Scientist: The target is an IclR family transcriptional regulator from Eubacteriales: MAPKESNNYSAPMVYKAFTILKEIAKAQGTFGVSDISRQLNFNKSTVYGVTQAFLDLGVLCQDELTKKFRLGPALIQLSNQSLASVSLKSIARPYMIELARDFVGTVFLACFDEYGITIIEKADSPLVLKISAPIGARLPFFAGAPAKSFLANLDEDSQKKIIMERNLPKFTENTIDDVDEYLVDLLQVRKQGYATDYEEYIYGVNAVSVALLDKRGMFLASIYIVGFSNSFTEEKMRLAAEAAKELAREITEFMG

The starting minibinder is: GYKDVIDYTLENAKGILLFFELDLDPGRDEDDQAQAALAEIRRLFPDFAVTYRFATVPVDENQ

Predicted complex (target, then binder):
């Protein structure tokens, strides 16, 4: 008899596998195959197959004498990645609020993957009508200032590989879409410690971005400030960028 | 707390998204405020299609 909840998935065995995993976690080392089968009303063959795969993957460990299961080291690796992301957001948010207030712009925290940019935290501008974005919003990989701050902090070979393998898009007439010119701009970003975006992604919008690095110097995220190009002008952008650099350094120190 | 807002979603022909949020003044007509901000948004971003919706959102405690 299959549980009704597994019928809601195109891969119902994944649901069963996680259900088994959760029960083992609750049992704190007291459950073996027969205990799990009775608790969940799953066939022993299903439980055996799932638990053997989890042992092979390092998701479970098994006591050699009692044959009871415990959670394994593969879960520590996954949880460490998740915990790092949560801690980053909570540490960064008060600093982001300060920037948004002081420079009257919306501040975003963004992470990068092979498909593009994801907004993971924000602090809204104090303006009545303000630029915003939902947490979880996706931006194109080369979207403006945050992309430059990410790319500038990669080694030269990785930087060139990414730019050459992906065509630089043209978002506006101001977009830097020439490879050599873009690489020159990245050198300036690395030298000054921040990236600028003068209507390069969206006409009417300026932005500055700094990289948030770990203590080893590895990129964690971009912190960037956006504003209307008519009011978030060069001098205000420079002051905001310098403030953001200082706060990024403080965030890195706080994270230990 | 909570505040009443209008969330504007903008999209251009290239699929680029831009979002605005307007804090509603409870002492003024909501539709008038929505239309005034919409007119300003269309003036500043004429190449974007604009839709909006009314919403109630949590207040950021540090604002």
């Amino acid at each position: 008899m299959a549980p009704k909840e597994s019928n809601n998935y195109s891969a119902p065995m994944v649901y069963k596998a996680f259900t088994i995993l959760k029960e083992i976690a609750k049992a704190q080392g007291t459950f073996g195959v027969s205990d799990i089968s009775r608790q969940l009303n799953f066939n022993k063959s299903t439980v055996y197959g799932v638990t053997q795969a989890f042992l092979d993957l390092g998701v479970l460990c098994q006591d050699e004498l009692t044959k009871k299961f415990r959670l394994g080291p593969a879960l520590i690796q996954l949880s460490n990645q998740s915990l790092a992301s949560v801690s980053l957001k909570s540490i960064a948010r008060p600093y982001m609020i300060e920037l948004a207030r002081d420079f009257v712009g919306t501040v975003f925290l963004a992470c990068f993957d092979e498909y593009g940019i994801t907004i993971i935290e924000k602090a809204d501008s104090p303006l009545v009508l303000k630029i915003s974005a939902p947490i979880g919003a996706r931006l194109p990989f080369f979207a403006g200032a945050p992309a430059k701050s990410f790319l500038a902090n990669l080694d030269e070979d990785s930087q060139k590989k990414i730019i050459m393998e992906r065509n630089l898009p043209k978002f506006t007439e101001n977009t830097i879409d020439d490879v050599d010119e873009y690489l020159v701009d990245l050198l300036q970003v690395r030298k000054q410690g921040y990236a600028t975006d003068y209507e390069e992604y969206i006409y009417g919008v300026n932005a500055v971005s700094v990289a948030l690095l770990d203590k080893r110097g590895m990129f964690l995220a971009s912190i960037y400030i956006v504003g209307f190009s008519n009011s978030f002008t060069e001098e205000k952008m420079r002051l905001a960028a310098e403030a953001a650099k200082e706060l990024a350094r403080e965030i890195t120190e706080f994270m230990g | 707390g909570y505040k009443d807002v209008i969330d504007y979603t903008l999209e251009n022909a290239k699929g680029i998204l831009l979002f605005f949020e307007l804090d509603l003044d409870p002492g003024r007509d909501e539709d008038d405020q929505a239309q005034a901000a919409l007119a300003e948004i269309r003036r500043l971003f004429p190449d974007f299609a604009v839709t909006y919706r009314f919403a109630t959102v949590p207040v950021d405690e540090n604002q």

All structures and binding effects here are computed, with no experimental test.

The first mutant carries Phe19Trp and Asn62Glu. Binder strand residue Phe19 pairs backbones with target Ser132 and touches Ala133 and Pro134; binder loop residue Asn62 touches target Ile97. True or false: it binds less tightly than our starting baseline.

Colleague: False; it is predicted to bind more tightly and becomes the baseline. Trp19 also reaches target Ala137, while Glu62 only grazes Ile97. The larger ring may bury more surface, though neither substitution is isolated.

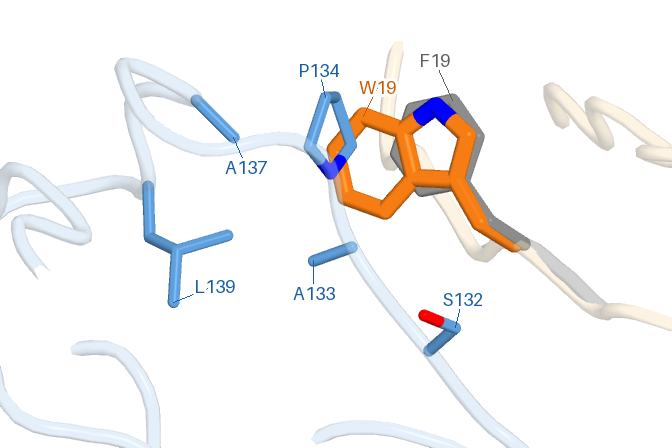
Phe19Trp, old side chain gray and new orange, with target Ser132, Ala133, Pro134 and Ala137 in blue. Here and below, any dashes link polar atoms that lie close in one sampled model; only those that persist from model to model count as bonds in the text.

Scientist: Evaluate Trp19Val with Glu21Trp. Trp19 covers that patch; binder Glu21 pairs backbones with target Lys130, near the like-charged Asp124.

Colleague: It probably underperforms the baseline by far. No reliable pose emerges, so contacts cannot explain why.

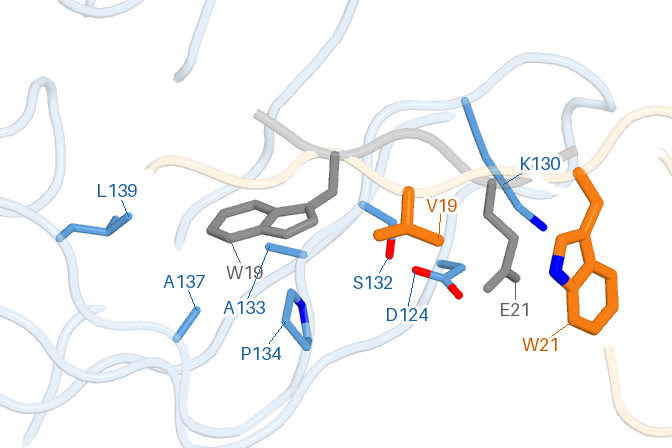
Trp19Val and Glu21Trp with target Asp124, Lys130 and Pro134.

Scientist: Would Trp19Gln with Asp23Glu compromise the hold? Besides Trp19's patch, this involves binder Asp23, which pairs backbones with target Val128 and salt-bridges Lys130.

Colleague: Yes, likely severely. Backbone bonds persist, but Gln19 loses the packing, and the Lys130 bridge shifts to binder Glu21. Uncovering the nonpolar patch is plausibly costly.

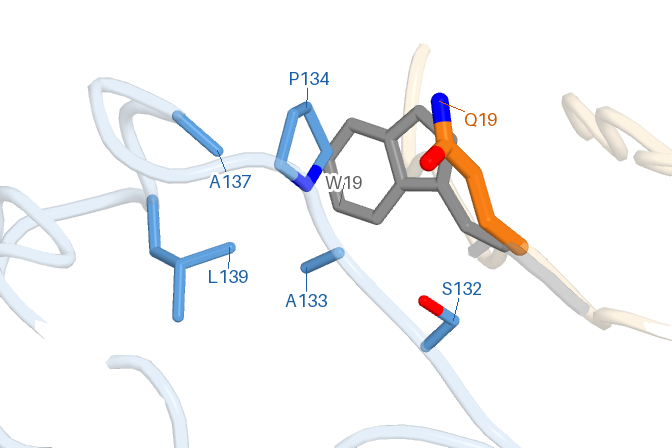
Trp19Gln with target Ala133, Pro134 and Ala137.

Scientist: Should Phe20Tyr with Ile41Glu bind worse than the baseline? Binder Phe20 lies against target Leu129, Ile131 and Phe228; Ile41, on the binder's helix, also meets Leu129.

Colleague: Yes, far worse in prediction, with no dependable pose. Added polarity may suit this hydrophobic cluster poorly.

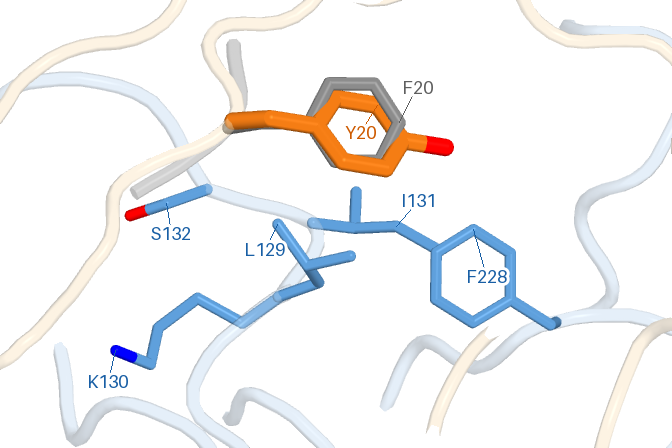
Phe20Tyr with target Leu129, Ile131 and Phe228.

Scientist: With Asp23Pro and Phe45Tyr, would binding strengthen? Asp23 holds target Val128 and Lys130; binder loop residue Phe45 contacts target Ile202, Val205 and Phe228.

Colleague: No, it is expected to weaken greatly. The pose is uncertain, but proline lacks the amide hydrogen used in strand pairing, and tyrosine's hydroxyl may resist burial.

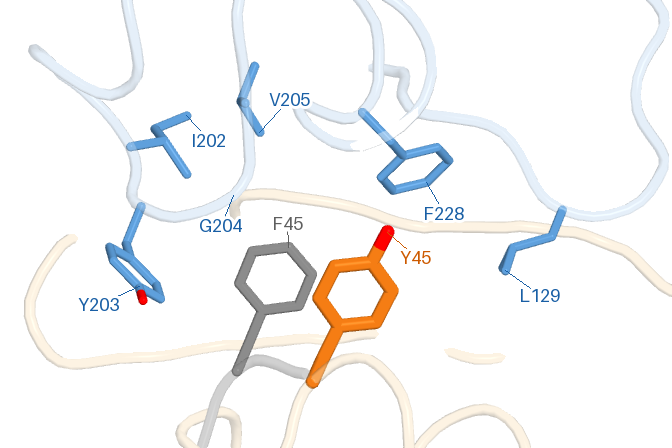
Phe45Tyr with target Ile202, Val205 and Phe228.

Scientist: Binder Leu17 grazes target Ile202, and binder helix residue Ala37 touches target Leu129. Should I worry about Leu17Val with Ala37Glu?

Colleague: Yes, binding is predicted to worsen sharply. Both contacts remain, but binder Phe20 and Ile41 lose Leu129, suggesting that the larger, charged glutamate disturbs this cluster.

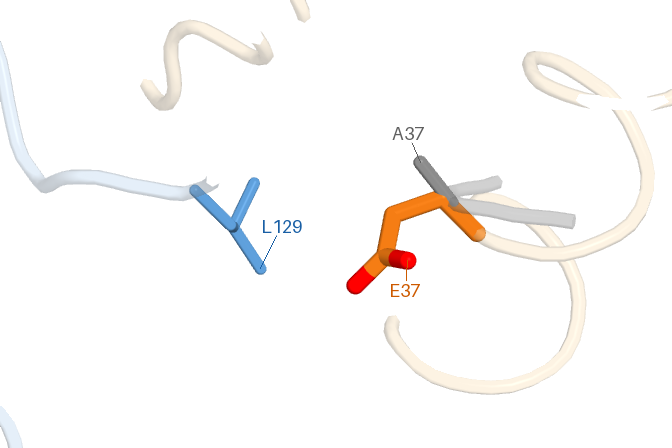
Ala37Glu with target Leu129.

Scientist: Binder Leu18 touches target Ile202, and Phe20 sits in the Leu129 cluster. True or false: Leu18Tyr with Phe20Lys binds less tightly than the baseline.

Colleague: True, far less tightly by prediction. There is no trustworthy pose, though burying lysine's charge would probably be expensive.

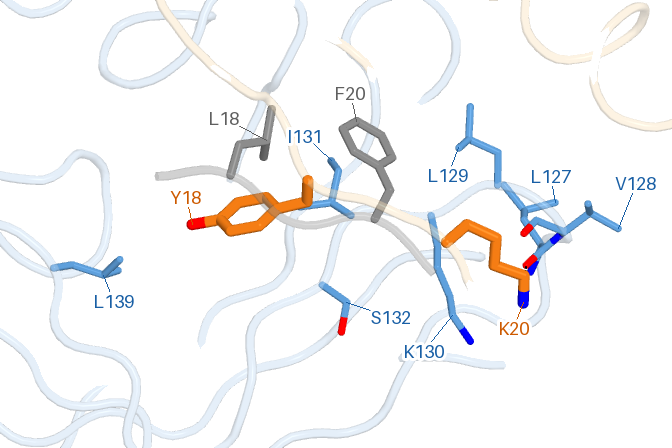
Phe20Lys and Leu18Tyr with target Leu129 and Ile131.

Scientist: How does Lys14Ser with Ala37Glu compare? Binder loop residue Lys14 hydrogen-bonds to target Lys170's backbone, and Ala37 meets target Leu129.

Colleague: It probably falls far below the baseline. Ser14 loses that bond, Glu37 scarcely reaches Leu129, and binder Phe20 and Ile41 again lose it. The repetition casts suspicion on Glu37.

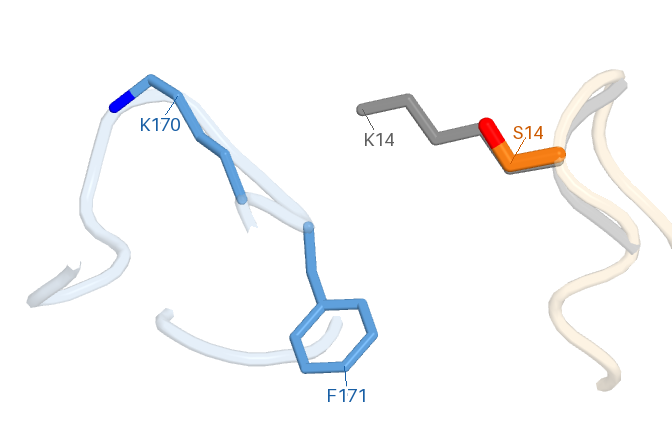
Lys14Ser with target Lys170 and Phe171.

Scientist: Would Trp19Pro with Glu21Arg compromise the hold? Trp19 covers target Ala133, Pro134 and Ala137; Glu21 lies near target Asp124.

Colleague: Yes, probably severely. Arg21 salt-bridges Asp124, though near target Lys122's positive charge. Pro19 loses Pro134 and Ala137, and binder Phe45 loses target Ile202. Those losses may outweigh the bridge and binder Leu18's added packing.

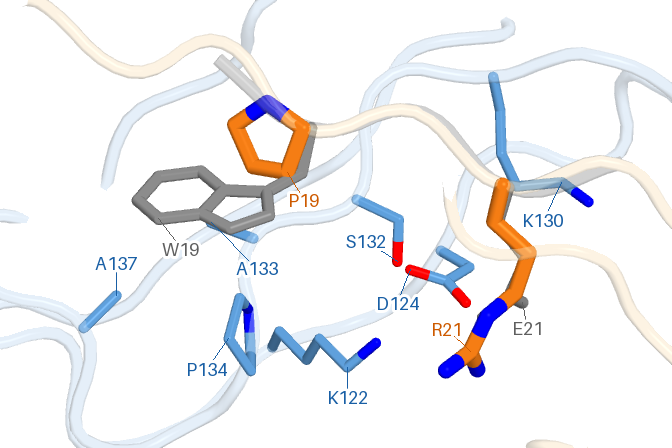
Trp19Pro and Glu21Arg with target Lys122, Asp124 and Pro134.

Scientist: Should Leu22Phe with Gln63Val bind worse? Binder Leu22 rests on target Val128 and Leu129; the binder's terminal Gln63 has no stable contact.

Colleague: No, predicted binding is about the same, and the baseline stays. Phe22 keeps both contacts and Val63 remains free, suggesting room for a larger hydrophobe at 22.

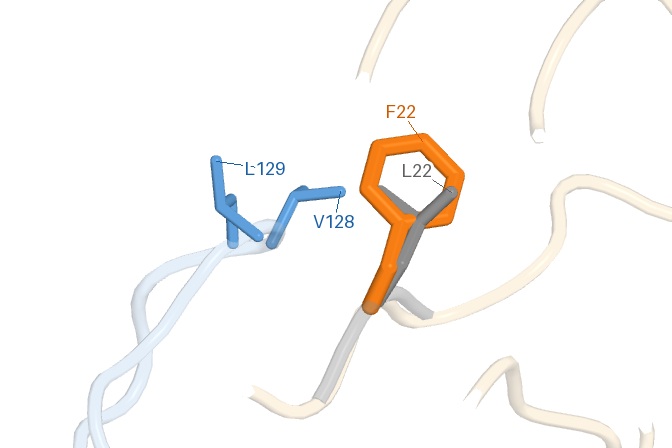
Leu22Phe with target Val128 and Leu129.

Scientist: Would Leu22Gly with Asp23Pro strengthen binding? The original pair grips target Val128, Leu129 and Lys130.

Colleague: No, modelled binding weakens greatly. Gly22 hardly makes contact; Pro23 touches Val128 without the backbone bond, and the Lys130 bridge passes to binder Glu21. The strand's end probably loosens.

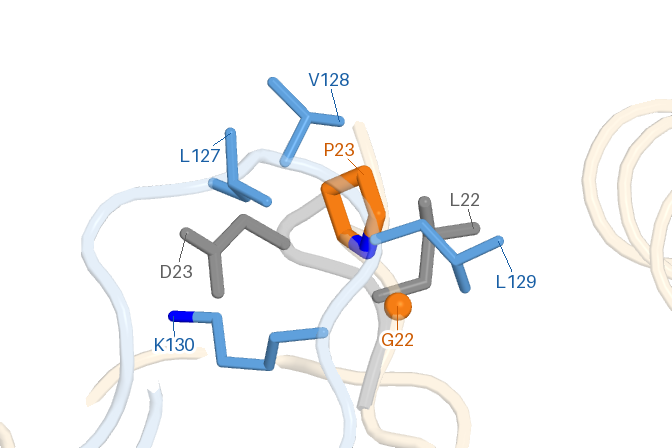
Asp23Pro and Leu22Gly with target Val128, Leu129 and Lys130.

Scientist: Should Leu18Ile with Trp19Leu worry me? Leu18 meets target Ile202, and Trp19 the target's Pro134 patch.

Colleague: Yes, predicted binding is far worse. Without a credible pose the cause is unclear, but shape may matter beyond hydrophobicity.

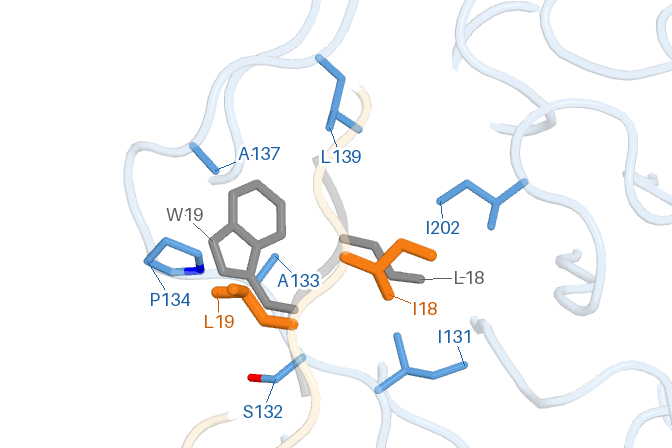
Trp19Leu and Leu18Ile with target Pro134 and Ile202.

Scientist: Binder Lys14 bonds to target Lys170, and binder Ile41 touches target Leu129. True or false: Lys14Phe with Ile41Leu binds less tightly.

Colleague: False; computed binding is roughly equal, and the baseline stays. Leu41 retains Leu129, while Phe14 loses the hydrogen bond, which therefore seems dispensable.

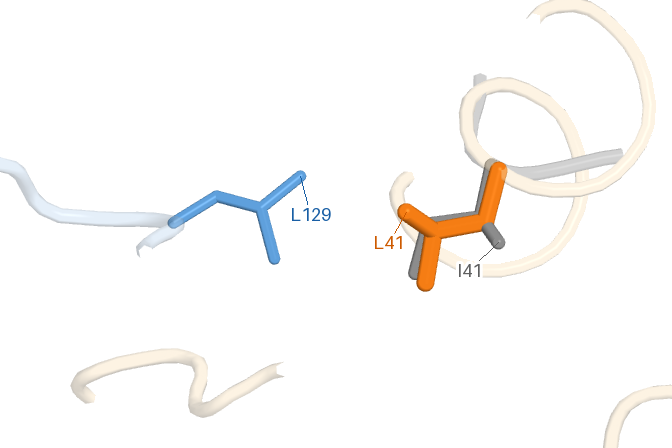
Ile41Leu with target Leu129.

Scientist: Evaluate Phe20Ile with Glu21Arg. Phe20 contacts target Leu129, Ile131 and Phe228; Glu21 neighbors target Asp124.

Colleague: It probably outperforms the baseline, and replaces it. Ile20 keeps Leu129 and Phe228, while binder Leu18 gains target Ile131 and Val205. Arg21 bridges Asp124 and touches target Ser132; binder Glu62 bridges target Arg101. Turning repulsion into attraction may help, as may the repacking.

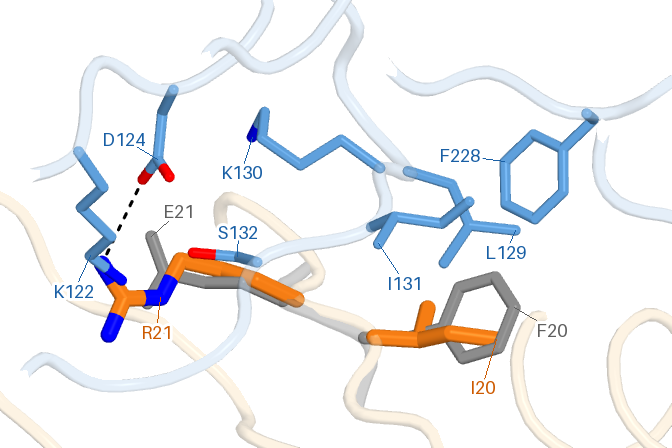
Glu21Arg and Phe20Ile with target Asp124, Leu129 and Phe228.

Scientist: Would Trp19Gln with Asp23Ile compromise this baseline's hold? Trp19's patch now includes target Leu139, and Asp23 still bridges target Lys130.

Colleague: Yes, that is the prediction. Gln19 keeps only its backbone bond; Ile23 trades the bridge for packing against target Val128 and Lys130. Binder Glu62 bridges Lys130 instead, apparently without making up the losses.

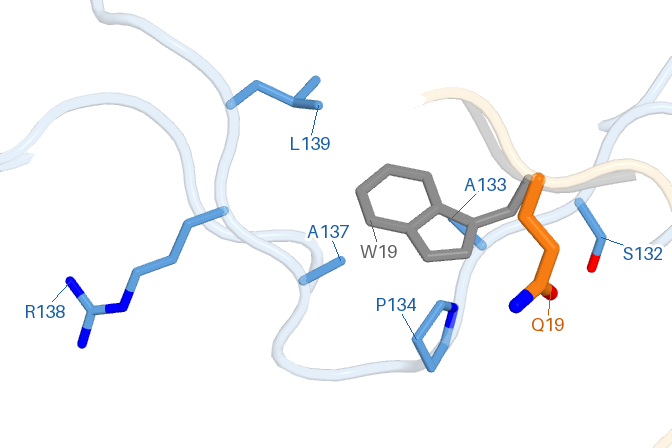
Trp19Gln with target Pro134, Ala137 and Leu139.

Scientist: Should Trp19Val with Asp60Trp bind worse? Trp19 covers its patch; binder loop residue Asp60 bridges target Arg93, touches Ile97 and bonds to Asp124's backbone.

Colleague: Yes, it is expected to trail the baseline. Val19 reaches only target Ser132, Trp60 finds no lasting contact, and binder Glu62 loses target Arg101. Either substitution could be responsible.

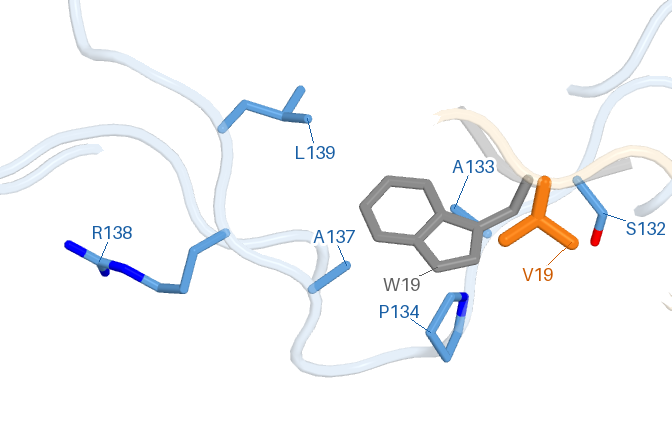
Trp19Val with target Ser132, Pro134 and Leu139.

Scientist: With Leu18Gln and Trp19Leu, would binding get stronger? Leu18 contacts target Ile131, Ile202 and Val205, while Trp19 spans target Ala133, Pro134, Ala137 and Leu139.

Colleague: No, it is predicted to weaken. Gln18 bonds to target Ser132's backbone but loses Ile131 and Val205; Leu19 reaches only Ser132 and Ala133. Reduced nonpolar burial is the likely cost.

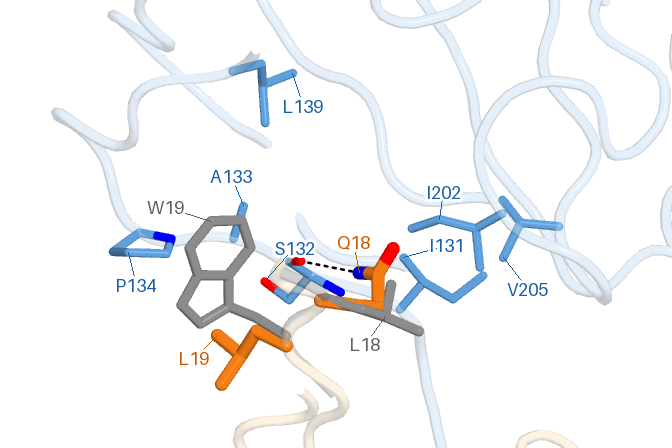
Trp19Leu and Leu18Gln with target Ile131, Ser132 and Ile202.

Scientist: Should I worry about Arg21Glu with Asp60Ser? Arg21 bridges target Asp124, and Asp60 bridges target Arg93.

Colleague: Yes, binding is predicted to worsen. Both bridges vanish, as does binder Glu62's to target Arg101. Ser60 still hydrogen-bonds to Arg93, but Glu21 faces a like charge again, so poorer charge matching probably contributes.

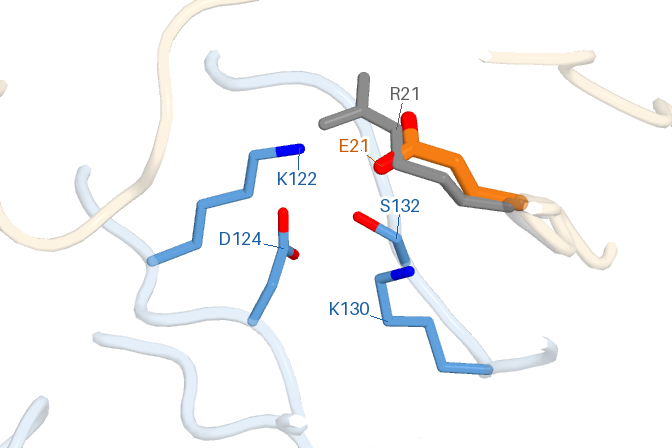
Arg21Glu with target Lys122, Asp124 and Lys130.

Scientist: Which design ranks best overall?

Colleague: The one carrying Phe19Trp, Phe20Ile, Glu21Arg and Asn62Glu, predicted to bind far better than the start: GYKDVIDYTLENAKGILLWIRLDLDPGRDEDDQAQAALAEIRRLFPDFAVTYRFATVPVDEEQ

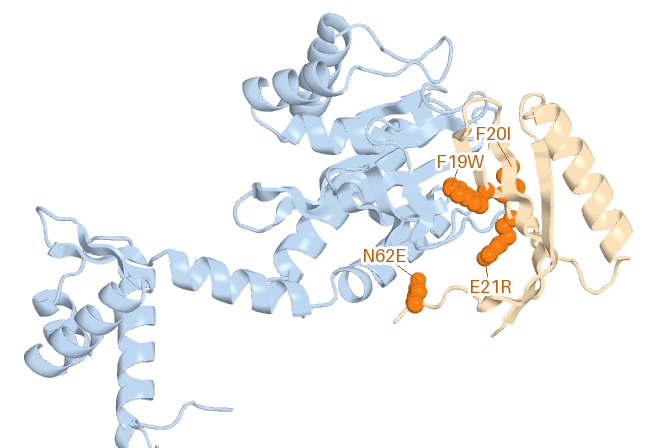
The final complex, target pale blue and binder pale orange, with side chains that differ from the start as orange spheres.

Scientist: What does this target want from a binder?

Colleague: The predictions favor a strand that pairs backbones with target Val128, Lys130 and Ser132. Since substitutions come in pairs, individual preferences are inferences. On the binder, they point to broad Trp19 over the target's Pro134 patch, and hydrophobic Ile16, Leu18, Ile20, Leu22, Phe45 and Phe48 across the surface around target Leu129, Ile202 and Phe228. They also favor complementary charges, with binder Arg21, Asp23, Asp60 and Glu62 facing target Asp124, Lys130, Arg93 and Arg101, respectively.

Binder positions 14 and 63 look tolerant, and 22 and 41 accept another hydrophobe. The predictions argue against smaller residues at 19, proline or glycine in the pairing strand, and polar or charged side chains at 18, 20, 37, 41 and 45.